# Interface mutations in an antibody Fv against a Bacillaceae DRBM domain-containing protein

The target is a DRBM domain-containing protein from Bacillaceae, possibly one domain of a longer chain. Its site spans several strands, adjoining loops and part of a helix, mixing hydrophobic and charged side chains.

Target sequence: MQTIDIIDRRVSRFMNDYNDEIEMEIIKYPDYYKVVVMICQEEPPFKDFIGIGTDKRSGRRAARKALNDLYLEAYSE

Starting Fv: VH: QVQLQQSGAELMKPGASVKISCKSTGYTFITPLMEWIKQRPGHGLEWIGEINLEDGLTNYNEKFKGKATFTADTSSNTAYMQLSSLTFEDSAVYYCARLSADFPTKDLAYWGQGTSVTVSS VL: DIVMTQSPSSLSASLGGRVTITCKASQDIIKKLGWYQHRPGKGPRLLIHYASRLAPGIPSRFSGGGSGRDYSFNISNLEPEDIATYYCLQSSLGYTFGGGTKLEIK

Predicted structure:
């Protein structure tokens, strides 16, 4: 049976220093890591954000890039 | 306002290759990914794959592996898709699309105008 | 690998009327579903994201809902510019479009 070409996929949730809940999806493809991070508000007005990072060798570097991307959009002035 | 501007229509012969460009311009909340979509009359919309414009890493729908190849020029914020070994089934309108950073989903907020590729003898 | 089943494949309705389009996913997609309008000669347009949230600039006569595997989309007070093909898109795992619904106004 053919499956999708994903080696591993994990989703975790944590609270950041701004008291926002971050959903983090870490995907390992055969040749690189992709991380997607989201803030998804439960109540209007929705101040929602997504950040994305990729890295050929390191899930942690991909996560850092995704979080930096998210933080730039969510918290920079 | 984010704008995605694609290269013009292509009339091609079977067996040839074609390269489509998509340039991102504008100021707003976007992620580094560029998505590619095929629209064939009578067959709806299909996701071809994606490229990260910052590092060139690609992910292809299995159906299009060997058919489509993505590249990017990060200095000009331009993505390219090459289609090889063209057949009549490759005749379609091809779109580039991008996510917005201010949605909590990977939905495609920004779309190019489309590039028509016609493969005929 | 997620299959999206969209119904109906076509429909015809009167100006000022209301239509409903549905999508069923082969597995739970956790509201990671968007609705798109594709008018002839134009690029697709995002109408609804996260199953029910209107995209910026989209009139409230468009609406969506659902959860898990079952999602719906409604257009009320149909206008001539609503002649288009409508698609759902799951973005939980890769991207899968529904088969589309061609809307005609009679």
């Amino acid at each position: 049976m053919q499956t999708i070409d994903i080696i591993d996929r994990r989703v975790s949730r944590f609270m950041n220093d701004y008291n926002d809940e971050i959903e983090m999806e870490i995907i390992k493809y055969p040749d690189y890591y992709k991380v997607v991070v989201m803030i998804c508000q439960e109540e209007p007005p929705f101040k929602d954000f997504i950040g994305i990072g990729t890295d050929k060798r390191s899930g942690r570097r991909a996560a850092r890039k995704a979080l930096n991307d998210l933080y730039l959009e969510a918290y920079s002035e | 306002q984010v704008q995605l501007q694609q290269s013009g229509a292509e009339l091609m012969k079977p067996g040839a290759s074609v390269k489509i460009s998509c340039k991102s311009t504008g100021y707003t909340f976007i992620t580094p990914l560029m998505e590619w979509i095929k629209q064939r009359p009578g067959h709806g919309l299909e996701w071809i794959g994606e490229i990260n414009l910052e590092d060139g890493l690609t992910n292809y729908n299995e159906k299009f592996k060997g058919k489509a190849t993505f590249t990017a020029d990060t200095s000009s914020n331009t993505a390219y898709m090459q289609l090889s070994s063209l057949t009549f089934e490759d005749s379609a309108v091809y779109y580039c699309a991008r996510l917005s950073a201010d949605f909590p989903t990977k939905d495609l907020a920004y779309w190019g105008q489309g590039t028509s590729v016609t493969v005929s003898s | 690998d997620i299959v999206m089943t969209q119904s109906p494949s076509s429909l015809s309705a009167s100006l000022g009327g209301r239509v409903t389009i549905t999508c069923k996913a082969s597995q739970d997609i956790i509201k990671k579903l968007g609705w798109y309008q594709h008018r002839p000669g134009k690029g697709p347009r995002l109408l609804i994201h996260y199953a029910s949230r209107l995209a910026p600039g989209i009139p409230s006569r468009f609406s969506g809902g659902g959860s898990g595997r079952d999602y719906s989309f409604n257009i009320s007070n149909l206008e001539p510019e609503d002649i288009a093909t409508y698609y759902c898109l799951q973005s939980s795992l890769g991207y899968t479009f529904g088969g589309g619904t061609k809307l005609e106004i009679k």

All binding effects are estimated from computed structures, and none has been tested experimentally. Numbering is sequential along each chain; binder residues are marked VH or VL, and all others belong to the target.

Initially, the third VH loop pairs its backbone with target I50, the first covers I52, and the second meets Y32 and T54. VL forms salt bridges with E23 and D48.

## Round 1: VH P104 to Y, VL R53 to Y

Against the running best, VH P to Y at position 104 with VL R to Y at position 53 is predicted to leave a far poorer binder. VH P104 originally rests against C40 and D48, while VL R53 pairs with D48. The variant has no reliable pose, but losing that charge pair is a plausible cost.

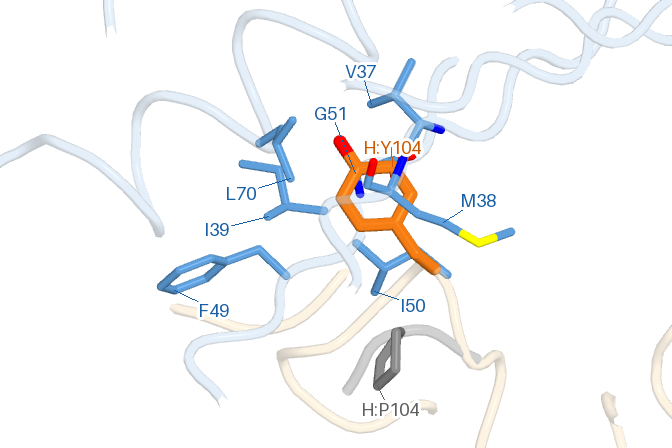
VH P to Y at position 104 is overlaid on the earlier pose near target M38 and F49, with the old side chain gray, the new orange and target residues blue. The close-ups each come from a single predicted structure, whose polar contacts are dashed; a bond that most other predictions lack is treated as absent in the text.

## Round 2: VH D55 to L, L99 to E, T105 to I

With VH D to L at position 55, L to E at 99 and T to I at 105, the binder is predicted to fall far below the running best. No dependable pose emerges. Leucine cannot reproduce the VH D55 hydrogen bond to T54, and glutamate may sit poorly beside hydrophobic I50 and I52.

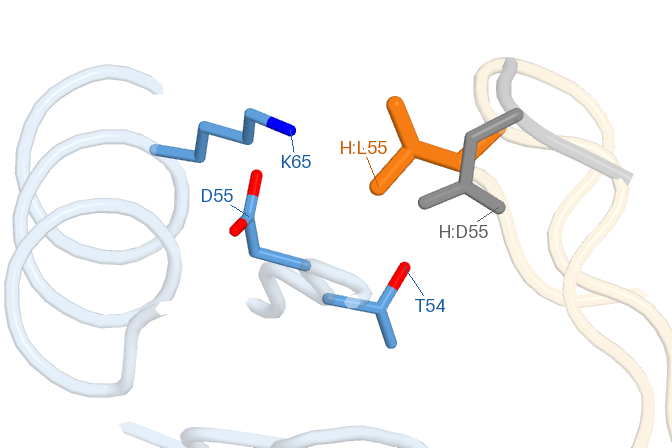
VH D to L at position 55 is overlaid on the earlier pose near target T54, D55 and K65.

## Round 3: VH N52 to S, L57 to W, A101 to F

For VH N to S at position 52, L to W at 57 and A to F at 101, expected binding is far weaker than the running best's. The first two originally contact T54, and the third meets I50 and E73. The variant's placement is uncertain, so contacts cannot identify the cause.

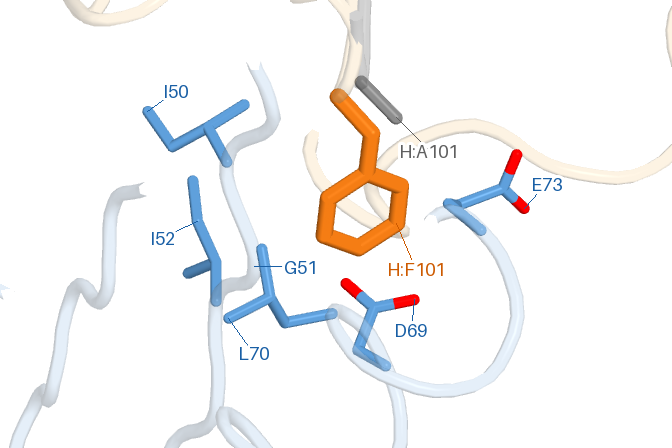
VH A to F at position 101 is overlaid on the earlier pose near target I50, D69 and E73.

## Round 4: VH N52 to E, VL L93 to F

Put simply, VH N to E at position 52 with VL L to F at position 93 makes the modeled binder stick far less tightly. The original residues hydrogen-bond to T54 and lie against R9, respectively. Glutamate lacks asparagine's hydrogen-bond donor, which could matter, although no credible pose is available to check.

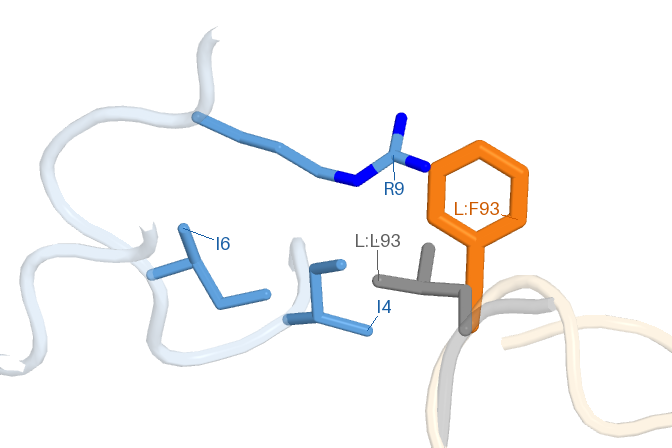
VL L to F at position 93 is overlaid on the earlier pose near target I4, I6 and R9.

## Round 5: VH L57 to Y, T58 to I

If VH undergoes L to Y at position 57 and T to I at 58, the complex is expected to form far less readily. The pose is unresolved, but tyrosine may fit badly where leucine lies against Y32, T54 and D55. The starting design remains the running best.

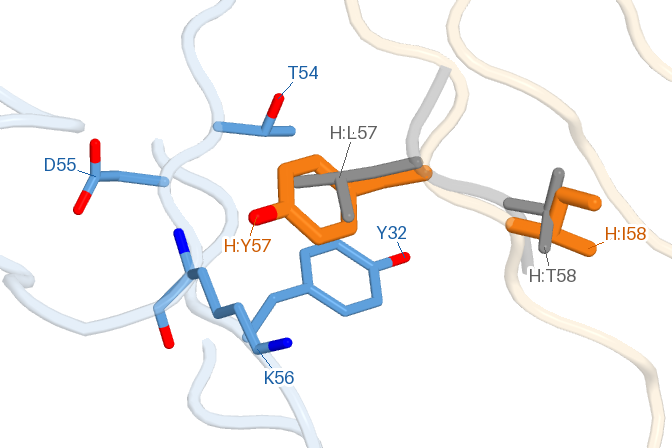
VH L to Y at position 57 and T to I at 58 appear with target Y32 and T54.

## Round 6: VH A101 to M, D102 to K, F103 to T

Against the running best, VH A to M at position 101, D to K at 102 and F to T at 103 are predicted to give a better binder. VH M101 keeps the backbone bond to I50 and reaches D69 as well as E73. Replacing glancing contacts, VH K102 lies against F49 and VH T103 pairs its backbone with D48 and I50. Removing a negative charge near D48 may also help. All three carry forward.

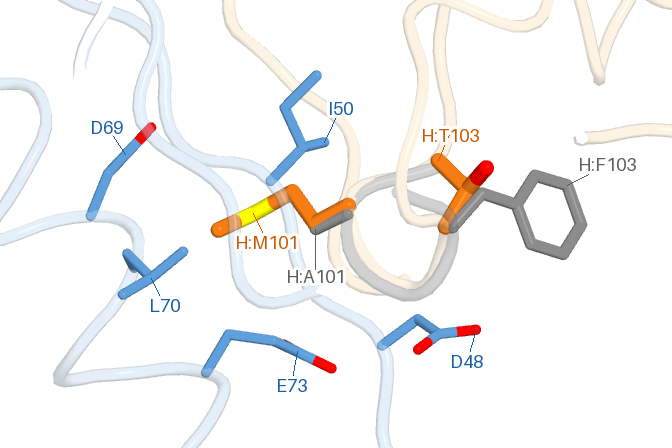
VH A to M at position 101 and F to T at 103 appear with target D48, I50 and D69.

## Round 7: VH K102 to R, VL S92 to Y

With VH K to R at position 102 and VL S to Y at position 92, the binder is predicted to outbind the running best. Arginine retains F49 and adds a salt bridge to E73, perhaps through its longer reach. VL Y92 keeps a backbone hydrogen bond to R9 and adds packing there. Both mutations are kept.

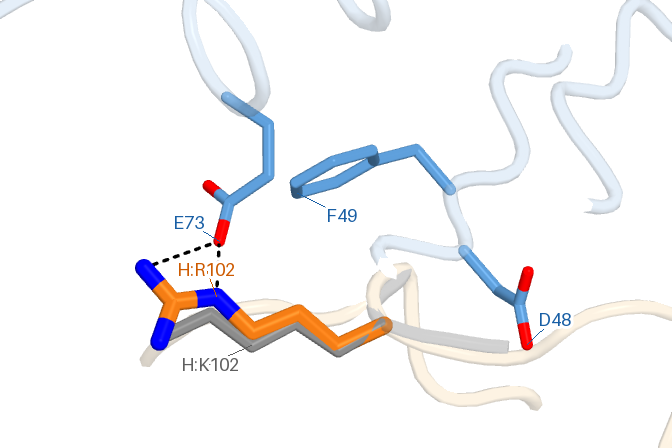
VH K to R at position 102 appears with target D48, F49 and E73.

## Round 8: VH M101 to K, K106 to P

For VH M to K at position 101 and K to P at 106, expected binding is about level with the running best's. VH K101 gains a salt bridge to D69, while proline gives up the one to E25 and contacts M38 and I50. These changes may offset each other, and the pair is not retained.

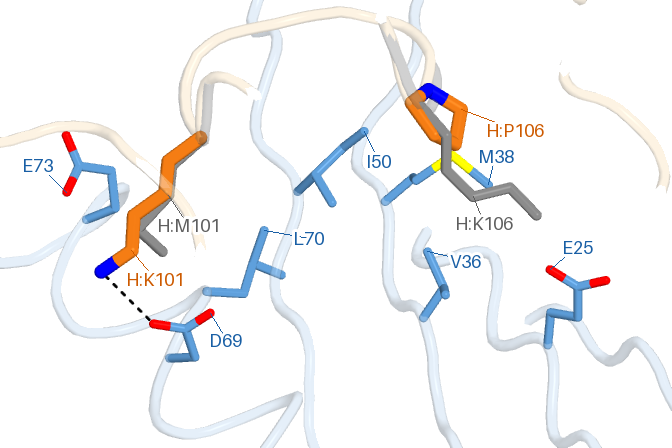
VH M to K at position 101 and K to P at 106 appear with target E25, I50 and D69.

## Round 9: VH L33 to Y, N52 to R, T103 to V

VH L to Y at position 33, N to R at 52 and T to V at 103 make the modeled binder hold far less tightly. VH Y33 contacts K34 in place of I52. VH R52 still bonds to T54, but VH D55 and VH L57 lose that residue, suggesting that larger side chains disturb a close fit.

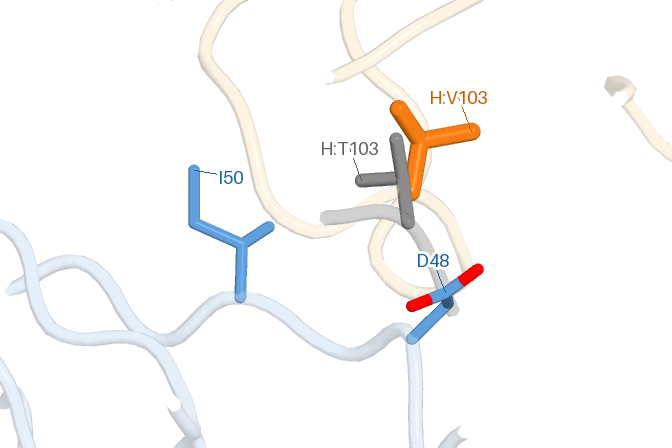
VH T to V at position 103 appears with target D48 and I50.

## Round 10: VH T58 to S, P104 to K, K106 to P

If VH undergoes T to S at position 58, P to K at 104 and K to P at 106, the complex is expected to form more readily. VH K104 adds packing against M38 and hydrogen bonds to the backbone of I39, C40 and Q41, whose carbonyls would suit its ammonium group. This plausibly outweighs the lost Y32 hydrogen bond and E25 salt bridge at the other two positions. All three carry forward.

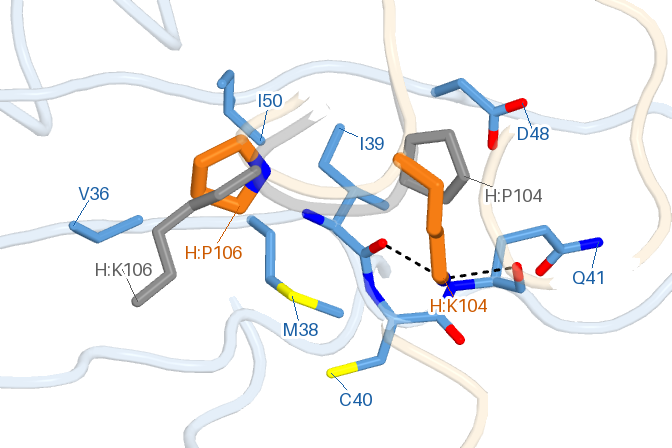
VH P to K at position 104 and K to P at 106 appear with target I39, C40, Q41 and I50.

## Round 11: VH M101 to Y, VL G94 to I

Against the running best, VH M to Y at position 101 with VL G to I at position 94 is predicted to leave binding essentially unchanged. Tyrosine keeps the I50 backbone bond and hydrogen-bonds to D69, while isoleucine reaches I4. Packing lost elsewhere on E73 and I50 may cancel these gains. Neither is kept.

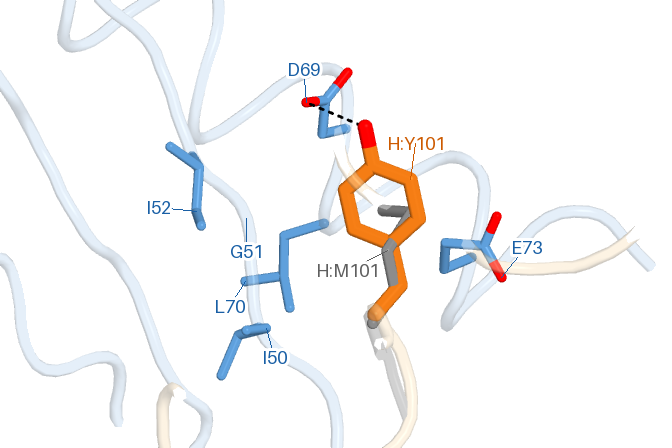
VH M to Y at position 101 appears with target I50, G51, D69 and E73.

## Round 12: VH N59 to Q, VL R53 to G, VL G94 to Y

With VH N to Q at position 59, plus VL R to G at 53 and G to Y at 94, the binder is predicted to underperform the running best by far. Glutamine and tyrosine gain packing on I4, but glycine abandons F46 and the D48 salt bridge. VH K104 now pairs with D48 and releases I39 and C40, suggesting that VL R53 helps keep it in place.

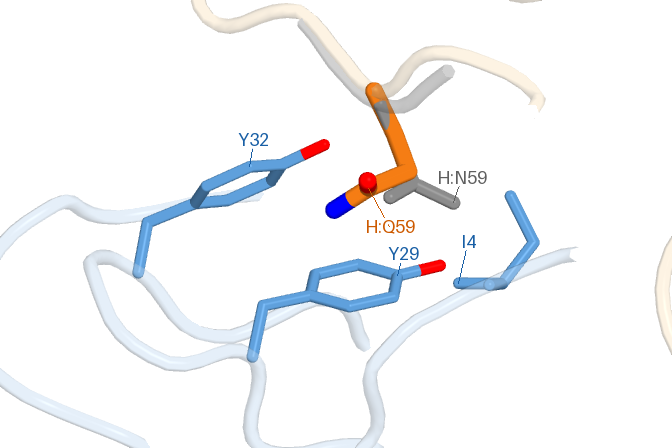
VH N to Q at position 59 appears with target I4, Y29 and Y32.

## Round 13: VH P32 to Y, N59 to P

For VH P to Y at position 32 and N to P at 59, expected binding is far weaker than the running best's. VH Y32 loses proline's marginal contacts, and VH P59 still meets target Y29 and Y32. Removing one proline and introducing another may reshape the loops, consistent with VH L57 leaving T54 and D55.

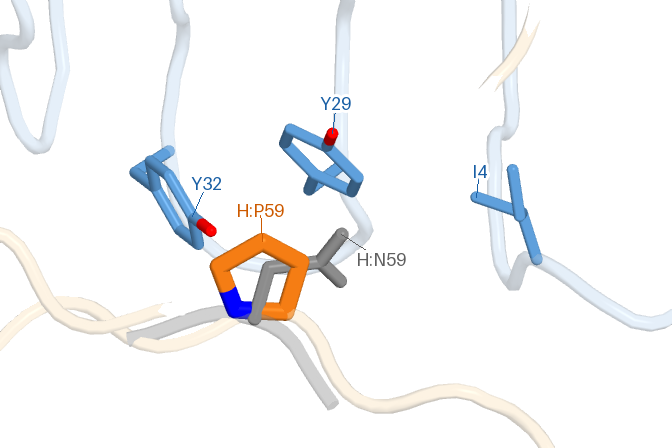
VH N to P at position 59 appears with target I4, Y29 and Y32.

## Round 14: VH F29 to Y, L57 to I, S100 to V

VH F to Y at position 29, L to I at 57 and S to V at 100 make the modeled binder stick less tightly. All three keep their partners, so their own contacts do not explain the decline. The cost may be indirect: VH K104 loses bonds to C40 and Q41, and like charges approach D69 and R9.

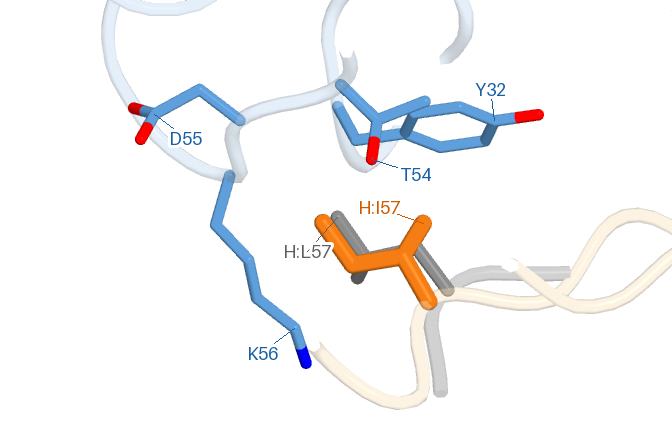
VH L to I at position 57 appears with target Y32, T54, D55 and K56.

## Round 15: VH P106 to A, VL Y50 to H, VL L93 to F

After VH P to A at position 106, plus VL Y to H at 50 and L to F at 93, the complex is expected to form about as readily. Phenylalanine adds I4 and I6 to its R9 contact, perhaps compensating as alanine withdraws from I50 and histidine from E42. Its tolerance here hints that VH E52 is the greater liability in round 4. The running best stands.

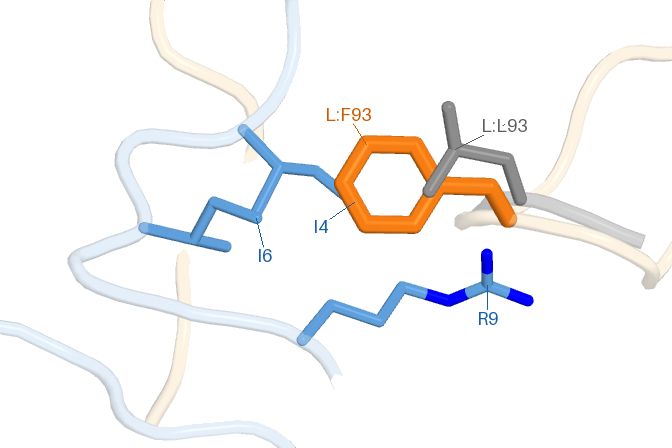
VL L to F at position 93 appears with target I4, I6 and R9.

## Round 16: VH R102 to Q, K104 to P

Against the running best, VH R to Q at position 102 with K to P at 104 is predicted to leave a poorer binder. The E73 salt bridge becomes a hydrogen bond, and proline forfeits the bonds to I39, C40 and Q41. This supports a role for positive side chains here without separating the two positions.

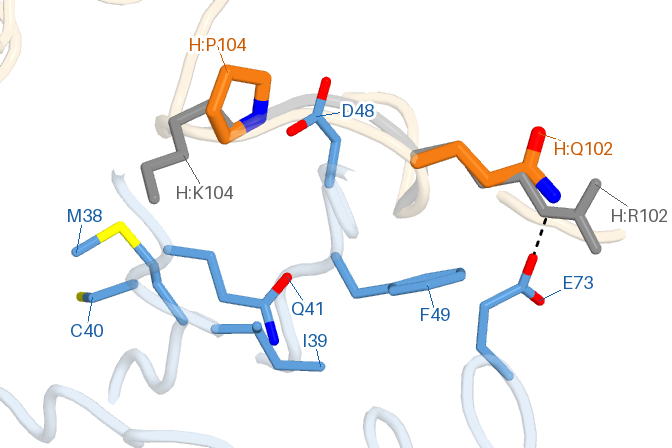
VH R to Q at position 102 and K to P at 104 appear with target C40, D48 and E73.

## Round 17: VH N59 to H, S100 to R

With VH N to H at position 59 and S to R at 100, the binder is predicted to underperform the running best. Histidine adds contact with D5, while arginine, like serine, only grazes I50. VH R102 loses packing on E73 and VH K104 its bond to C40, which may account for the decline.

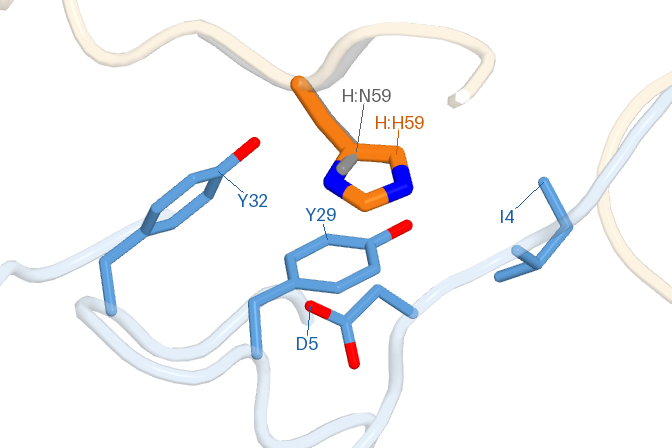
VH N to H at position 59 appears with target D5, Y29 and Y32.

## The resulting design and the target's preferences

The overall best comes from round 10 and is predicted to bind far better than the start, with a confidently modeled interface. It carries VH S58, M101, R102, T103, K104 and P106, together with VL Y92.

Final Fv: VH: QVQLQQSGAELMKPGASVKISCKSTGYTFITPLMEWIKQRPGHGLEWIGEINLEDGLSNYNEKFKGKATFTADTSSNTAYMQLSSLTFEDSAVYYCARLSMRTKTPDLAYWGQGTSVTVSS VL: DIVMTQSPSSLSASLGGRVTITCKASQDIIKKLGWYQHRPGKGPRLLIHYASRLAPGIPSRFSGGGSGRDYSFNISNLEPEDIATYYCLQSYLGYTFGGGTKLEIK

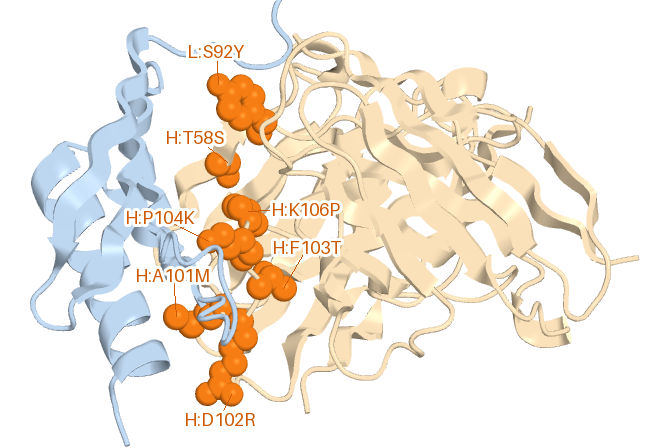
The final complex shows the target in pale blue, the binder in pale orange and side chains that differ from the start as orange spheres.

The predictions favor a third VH loop that pairs its backbone with I50 and presents long, positive side chains to specific partners: VH R102 to F49 and E73, and VH K104 to the backbone from I39 to Q41. VH 101 appears to accept methionine, lysine or tyrosine, and the E25 salt bridge seems dispensable. In VL, the favored arrangement has arginine at 53 against F46 and D48, and tyrosine at 92 beside R9.

They also favor keeping aliphatic VH L33 on I52, compact polar VH N52 and VH D55 at T54, and VH L57 and VH N59 against the target's tyrosines. Variants that enlarge these residues or replace VL R53 fare worse, and extra packing on I4 brings no net predicted gain. Because every round combines mutations, these single-position preferences remain inferences.